Changing a nanobody at its interface with a bacterial CDGSH iron-binding protein

The target was a bacterial iron-binding zinc finger CDGSH type domain-containing protein: MTEPVIAQKKPIIVELEAGKEYWWCACGRSKTQPFCDGSHQGTGIEPLCFREEKGGKRGMCCCKHTATPPYCDGTHKTLGD

The starting binder was a nanobody (VHH): EVQLQESGGGLVQAGGSLRLSCAASGSSISDSRLGWYRQAPGKQREVVAVIKIGGHTNYVDSVKGRFTISRDNAKNTVYLQMNSLKPEDTAVYYCNVLRLYRGVRSEWGKGTLVTVSS

Backbone model:
Amino acid sequence: MTEPVIAQKKPIIVELEAGKEYWWCACGRSKTQPFCDGSHQGTGIEPLCFREEKGGKRGMCCCKHTATPPYCDGTHKTLGD
Amino acid sequence: EVQLQESGGGLVQAGGSLRLSCAASGSSISDSRLGWYRQAPGKQREVVAVIKIGGHTNYVDSVKGRFTISRDNAKNTVYLQMNSLKPEDTAVYYCNVLRLYRGVRSEWGKGTLVTVSS
């Protein structure tokens, strides 16, 4: 069983466009966090596809342990520092 | 699909202890990160503790040294031992199962109320 890699212990704030689809990196390996770059291949962890409804700034999980994927919920605070 | 049922909540005096249990059914939790979260009245739900697939645990600072999360994969259950309880620990406690393998899923229990009186 594969654990996700913690990409960073703080969220990344991104500006998302209304009506657009995005692919959140769930495995933590992407070089283009918070989004997929294909590095999930072979992990058994697939990116999460989601559609931005309203547009605006969103805090995206980069620790990969959020209980509300793909968004930060503060769970990174348990992971040290 | 996993279904989660918490138990063990109740009324306890400050300084006391409670053990929360969360029984999972429908699928195994062995491939999942497990967590306990809590929501006090008028507050947003906050993380308390997580336990990873490999068994490593992490805690929010306010509960370190007092709370212990554990898992028993054979019983498909996650626990939260809460010691030295304080009135500010009063909240509805929720267990959470996060599975990333073979599709991202986050599942919540219904919650169990913990009330700590002074």

All structures and binding outcomes described here came from computation, not measurement. Residues are numbered sequentially along each chain, not by an antibody scheme, and belong to the nanobody unless labelled as the target's.

The site consisted mostly of loops. CDR3 lay across target P4, W24, G44, I45, L48, H65, A67 and P69. CDR1 and CDR2 met target M1, E3 and H65, while framework residues Y37 and V47, with N58 of CDR2, reached the target helix bearing T75, T78 and L79. Each mutant was made from, and compared with, the best design so far, called the baseline.

The first mutant, Y59N+N96R+L98I+R102M, was a far poorer predicted binder. In CDR3, N96 had rested on target A67, L98 had packed against target H65 and P69, and R102 had formed a backbone hydrogen bond with target G44. Arginine may have been too large at 96, but no reliable complex was modelled to show this.

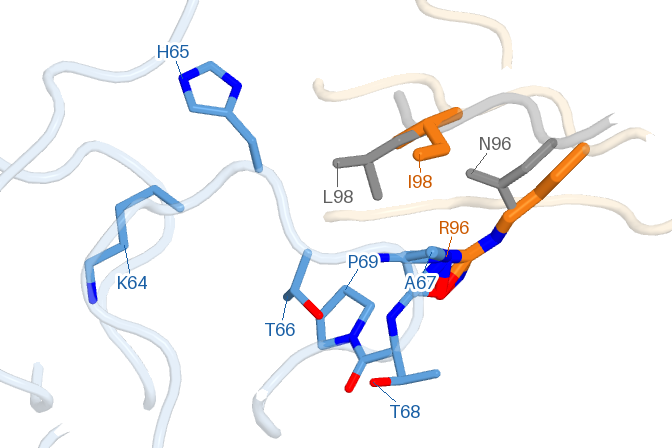
L98I and N96R are shown near target H65, A67 and P69, with old side chains gray, new ones orange and target residues blue. Only one of the repeated predictions is pictured each time, with dashes for its possible hydrogen bonds; some don't hold up in repeat predictions, and the text doesn't count them.

I53R, in CDR2, decreased predicted affinity. Isoleucine had packed against target E3 and hydrogen-bonded to it through the backbone. Although arginine might seem a natural partner for glutamate, the mutant had no dependable placement, suggesting that opposite charge did not make up for the branched side chain's fit.

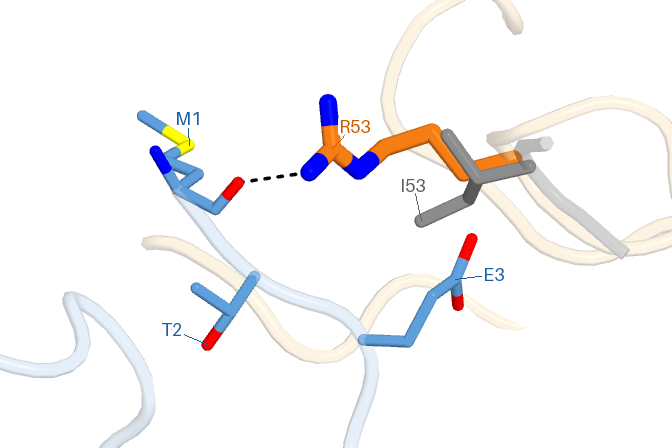
I53R is shown beside target M1, T2 and E3.

With R33E+I53V+L100W+S106F, predicted binding was much weaker. R33 and S106 had hydrogen-bonded to the target backbone at H65 and A67, respectively, and L100 had covered target P4 and I45. The new arrangement was uncertain, but neither glutamate nor phenylalanine has a side-chain donor to offer a backbone carbonyl, which may have contributed.

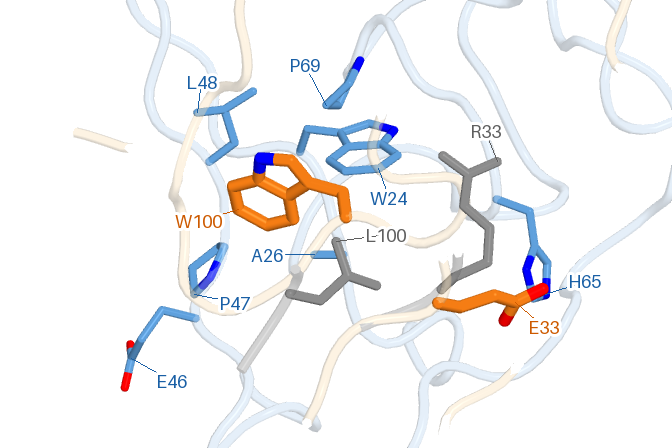
L100W and R33E appear with target W24, A26, H65 and P69.

N96F alone was predicted to be strongly deleterious. The small asparagine had sat against target A67, and with phenylalanine no convincing complex emerged. The likely explanation was too little room for a ring at the base of CDR3.

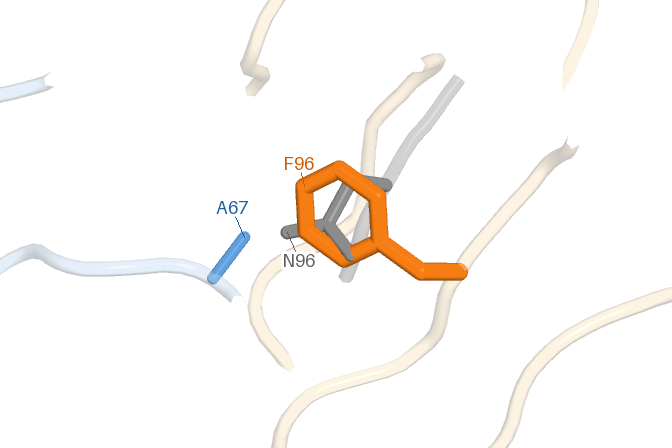
N96F is shown next to target A67.

Predicted affinity also decreased sharply for R33K+I53M+N58H+L98R. The original residues had touched target E3, H65, P69, T78 and L79, and their replacements could not be placed reliably. Burying a charge where L98 had met target H65 and P69 was one plausible cost among several.

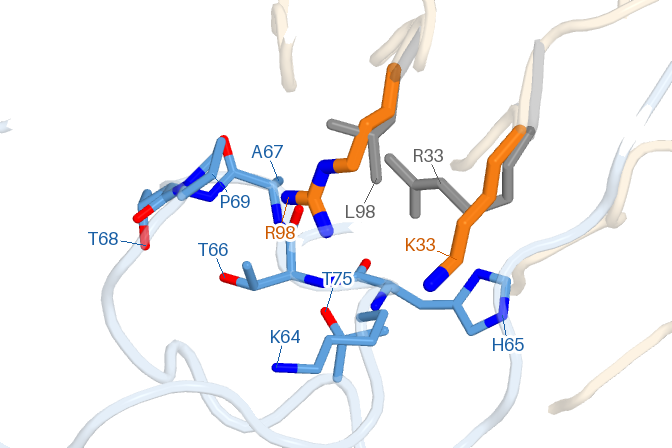
L98R and R33K are laid onto the earlier design's pose, near target H65, P69 and T75.

D31R+R33S+N96Y+L100A gave much weaker predicted binding and no trustworthy structure. Serine probably could not reach target H65 as R33 had, and alanine offered target P4 and I45 less surface than leucine. Tyrosine also put a ring at 96, where phenylalanine had already fared badly.

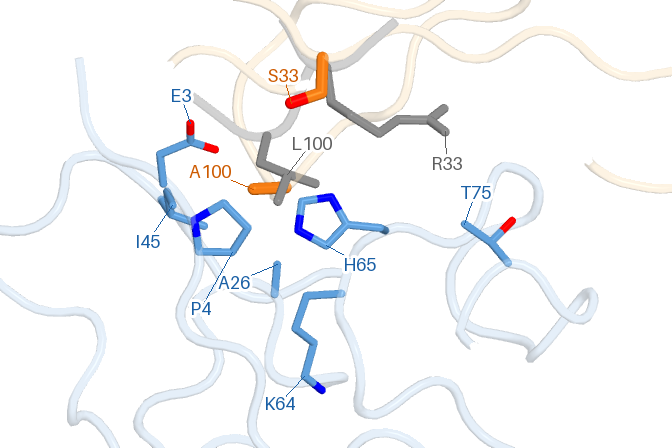
L100A and R33S are overlaid on the earlier design's pose, beside target P4, I45 and H65.

S106K made a far poorer predicted binder. This CDR3 serine had hydrogen-bonded to the backbone of target A67 and lain against target P69. The mutant's contacts were unresolved, but a long, charged lysine seemed ill suited to such a close approach to the loop.

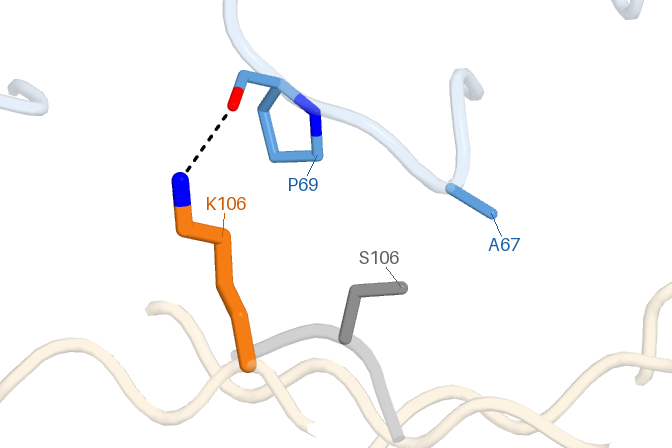
S106K is shown with target A67 and P69.

Y101F was predicted to be neutral, and the starting design remained the baseline. Tyrosine had contacted target G44, whereas phenylalanine also reached target M1, T2 and I45. The hydroxyl thus appeared dispensable, and wider contact brought no evident gain.

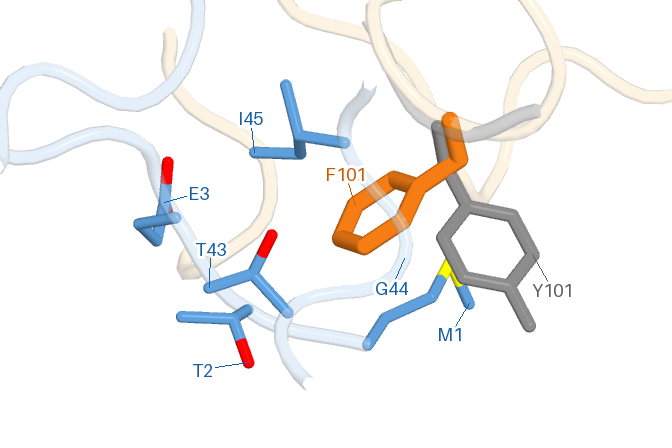
Y101F appears among target M1, T2, G44 and I45.

With G54S+N58G+L100F+V104P, predicted affinity increased greatly, and this mutant became the baseline. In CDR3, F100 kept leucine's contacts with target P4 and I45 and added target E3 and H65. P104 kept valine's contacts with target W24, L48 and P69 and added target A26. The aromatic ring may have filled its site more fully, while proline may have stiffened the loop over a hydrophobic patch.

There were losses too. Position 54 gave up its backbone hydrogen bond to target E3, and G58 only grazed the target helix. N96 no longer packed on target A67, nor L98 and S106 on target P69. The gain belonged to the combination, since no change was tested alone.

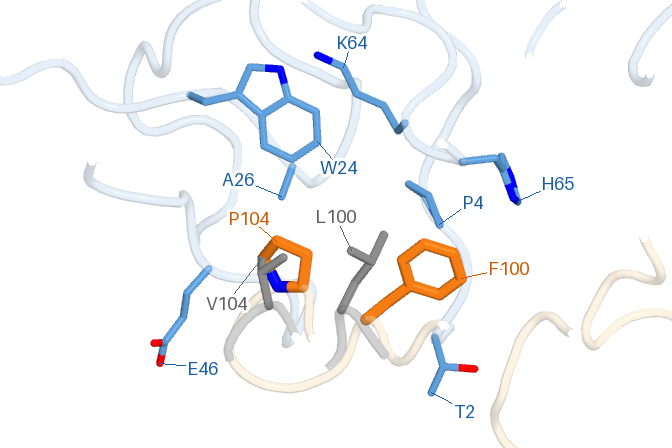
L100F and V104P are shown with target P4, W24, A26 and H65.

Y59H+N96D+L98I+S106N weakened predicted binding relative to the new baseline. Residue 98 moved from target H65 to target A67, while N106 preserved the hydrogen bond to the latter's backbone. Y37 and V47 gained contacts with target D73 and G74, respectively, but P104 lost target W24 and L48. The nanobody seemed to have shifted at the expense of the hydrophobic patch.

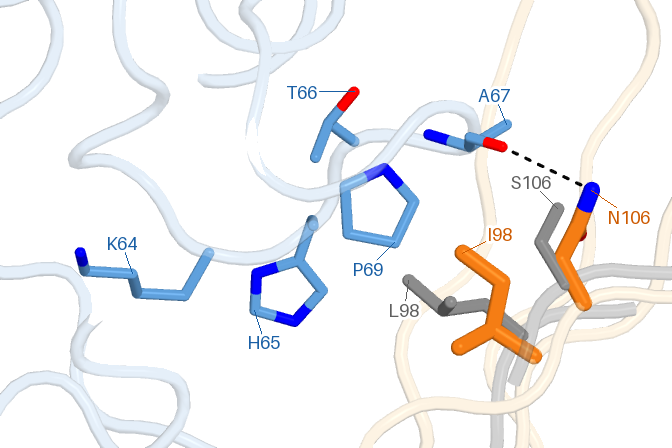
L98I and S106N appear beside target H65, A67 and P69.

Y59L left predicted affinity essentially unchanged and was not kept. Both side chains only brushed target K77 and T78, as expected of a peripheral CDR2 position.

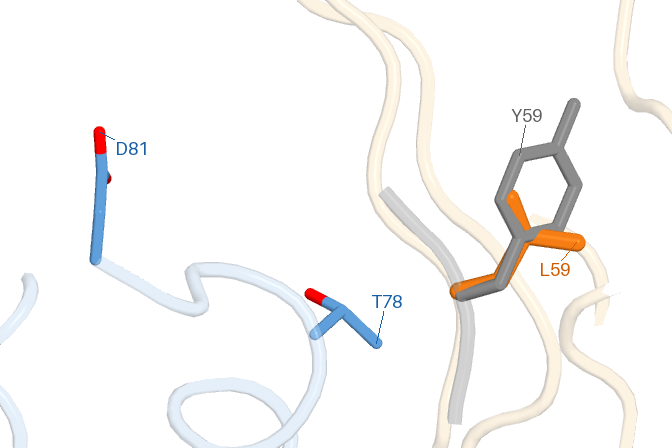
Y59L is shown near target T78 and D81.

I53Y+F100L+R102K+P104K was predicted to be highly deleterious, and no clear binding mode remained. It removed the ring that had spanned target P4, I45 and H65 and put lysine where proline had met target W24 and L48. A charge on that nonpolar surface was probably costly, although its effect was not isolated.

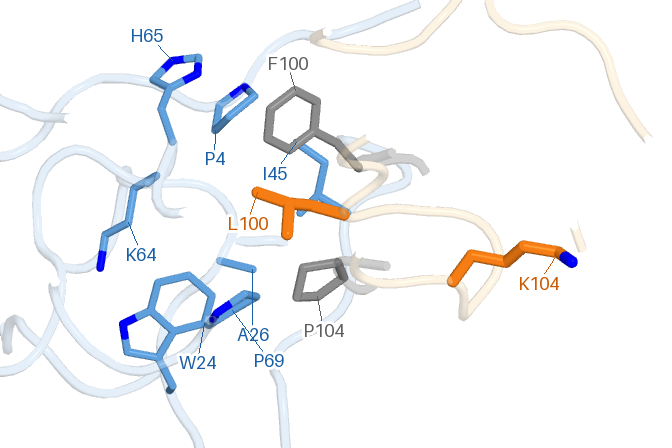
F100L and P104K are shown among target P4, W24, I45 and P69.

S54G+G58N+R99S+F100L was a much poorer predicted binder, with no reliable pose. It restored the starting residues at 54, 58 and 100, retained P104, and replaced R99, which had lacked steady target contact. Proline was therefore insufficient in this setting, though an indirect role for R99 in shaping CDR3 could not be excluded.

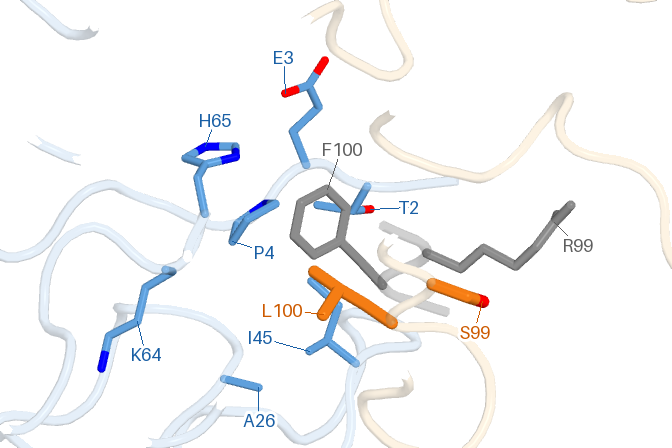
F100L and R99S appear with target E3, P4, I45 and H65.

For R33D+K52V+F100W+R102Y, predicted affinity decreased steeply. K52 and F100 had both contacted target E3 and H65, whereas R33 now only skimmed the target. Tryptophan may have been too bulky at 100, but both mutants containing it carried other changes and neither gave an interpretable complex.

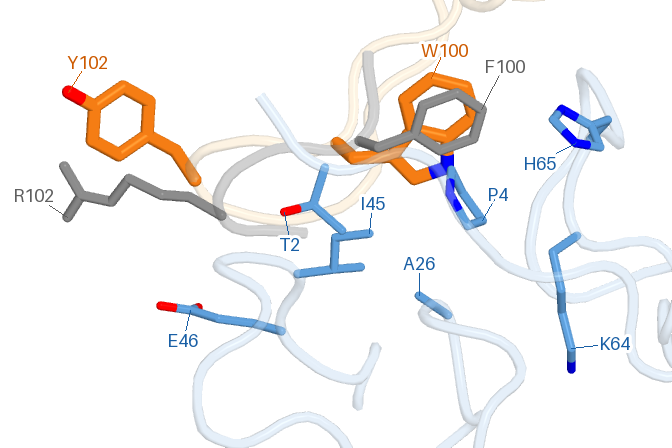
F100W and R102Y are shown near target P4, I45, E46 and H65.

Predicted binding was far weaker with L98F+F100T+Y101F+R102M, whose position on the target was uncertain. Y101F had been neutral earlier, which pointed toward the other changes. Threonine probably could not bridge target P4, I45 and H65 as F100 had, and a ring at 98 may have crowded target H65.

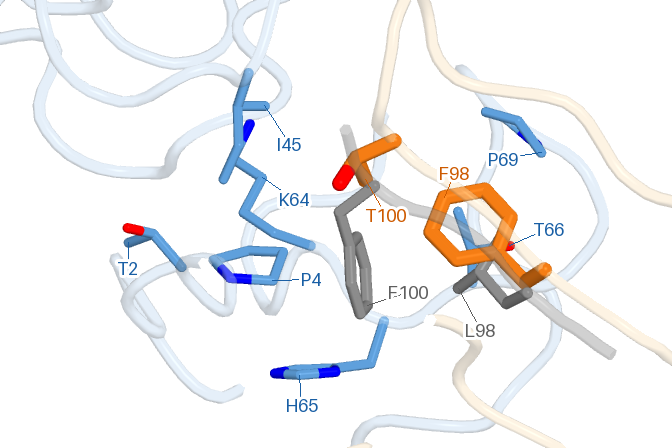
F100T and L98F appear beside target P4, I45, H65 and P69.

I53R+L98G+F100I+Y101K was likewise predicted to be strongly deleterious. It repeated the unfavorable I53R, removed the leucine side chain that had lain on target H65, and replaced the rings facing target P4, G44 and I45. Without a credible complex, the loss could not be apportioned.

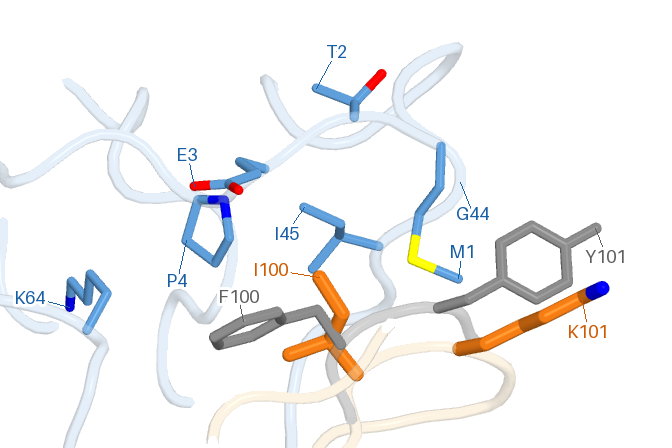
F100I and Y101K are shown with target P4, G44 and I45.

I53R+Y59L+R102H+G103E was a poorer predicted binder. R53 kept the contacts with target E3 and added packing and a hydrogen bond at target M1. H102 retained the backbone bond to target G44 and gained one to target E46, which E103 only grazed. These contacts did not explain the decrease, although repulsion between the glutamates or loss of glycine's flexibility might have added to the cost of I53R.

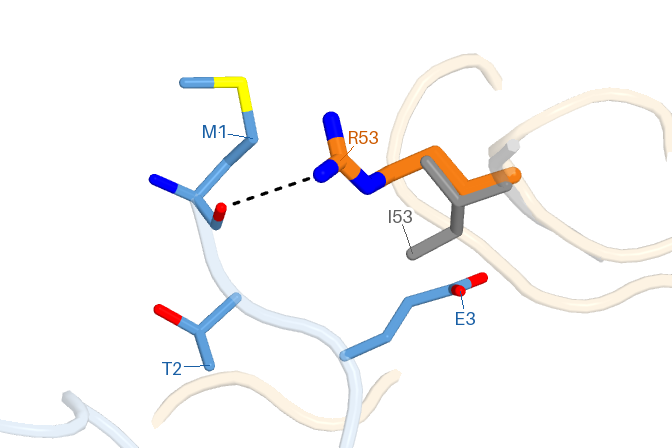
I53R appears alongside target M1, T2 and E3.

K52L increased predicted affinity and was carried into the baseline. Lysine had lain against target E3 and H65; leucine kept target H65 and reached target L79 instead. Nearby, S54 gained backbone and side-chain hydrogen bonds to target E3. A nonpolar residue apparently suited the space between histidine and leucine, and may have let CDR2 settle so that serine could engage the glutamate.

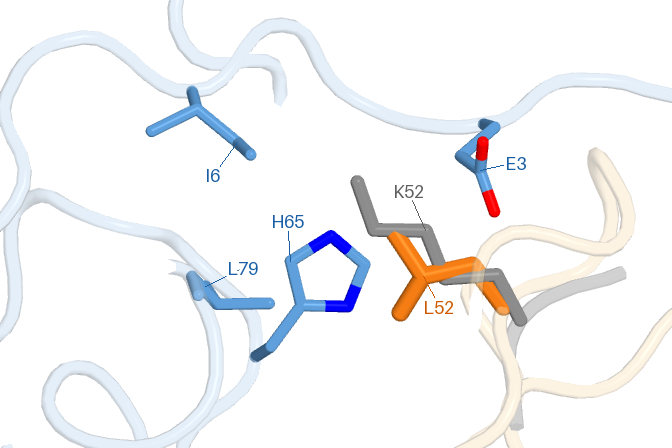
K52L is shown among target E3, I6, H65 and L79.

H56L+L98H+Y101S+P104L gave weaker predicted binding. L104 touched the same target residues as proline, but residue 98 moved from target H65 to target P69, and S101 scarcely reached target G44. R33 and Y37 gained hydrogen bonds to target T75 and D73, respectively, while R33, V47 and L52 lost their respective packing on target H65, T75 and L79. The new polar contacts apparently did not repay the lost packing.

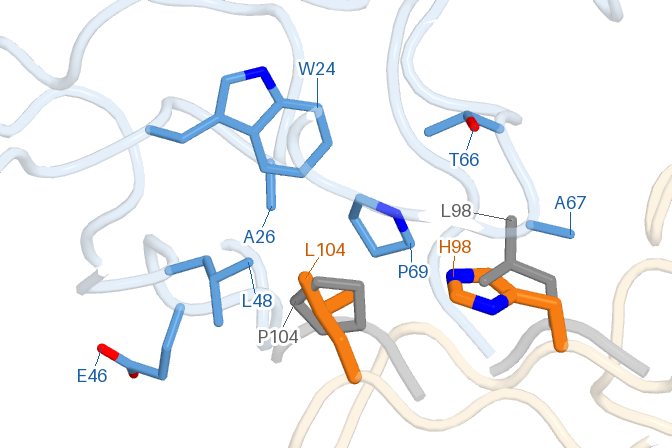
P104L and L98H appear with target W24, A26, L48 and P69.

The best design overall was G54S+N58G+L100F+V104P with K52L added, a far better predicted binder than the starting nanobody, with a confidently modelled interface: EVQLQESGGGLVQAGGSLRLSCAASGSSISDSRLGWYRQAPGKQREVVAVILISGHTGYVDSVKGRFTISRDNAKNTVYLQMNSLKPEDTAVYYCNVLRFYRGPRSEWGKGTLVTVSS

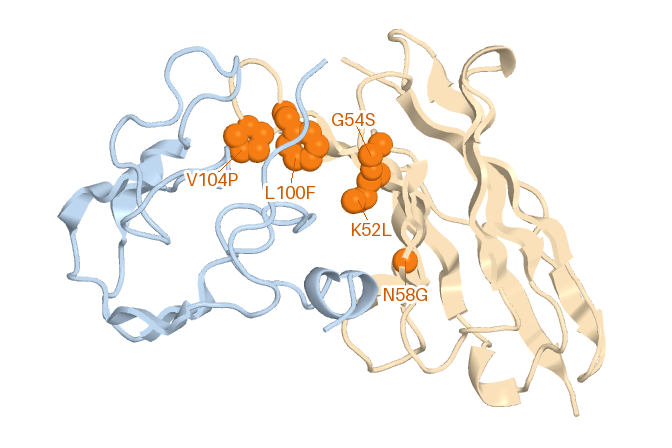
The whole final complex is shown with the target pale blue, the binder pale orange and side chains differing from the start as orange spheres.

The predictions favored a binder that met this target with closely fitted nonpolar side chains. These were leucine at 52 against target H65 and L79, leucine at 98 against target H65, phenylalanine at 100 across target P4, I45 and H65, and proline at 104 on target W24, A26, L48 and P69. Only L52 was established as a gain by itself; F100 and P104 arrived together with S54 and G58. Around this packing, the favored design made hydrogen bonds from I53 and S54 to target E3, from the R102 backbone to target G44, from the small S106 to target A67, and from Y37 to target T75.

The predictions disfavored phenylalanine at 96, lysine at 106 and arginine at 53, each tested alone. Less directly, they argued against other bulky residues at 96, charges at 98 or 104, and replacing F100. Positions 59 and 101 tolerated leucine and phenylalanine, respectively, without benefit. Preserving the packing on the target's hydrophobic patches and H65 appeared to matter more than adding contacts at the rim.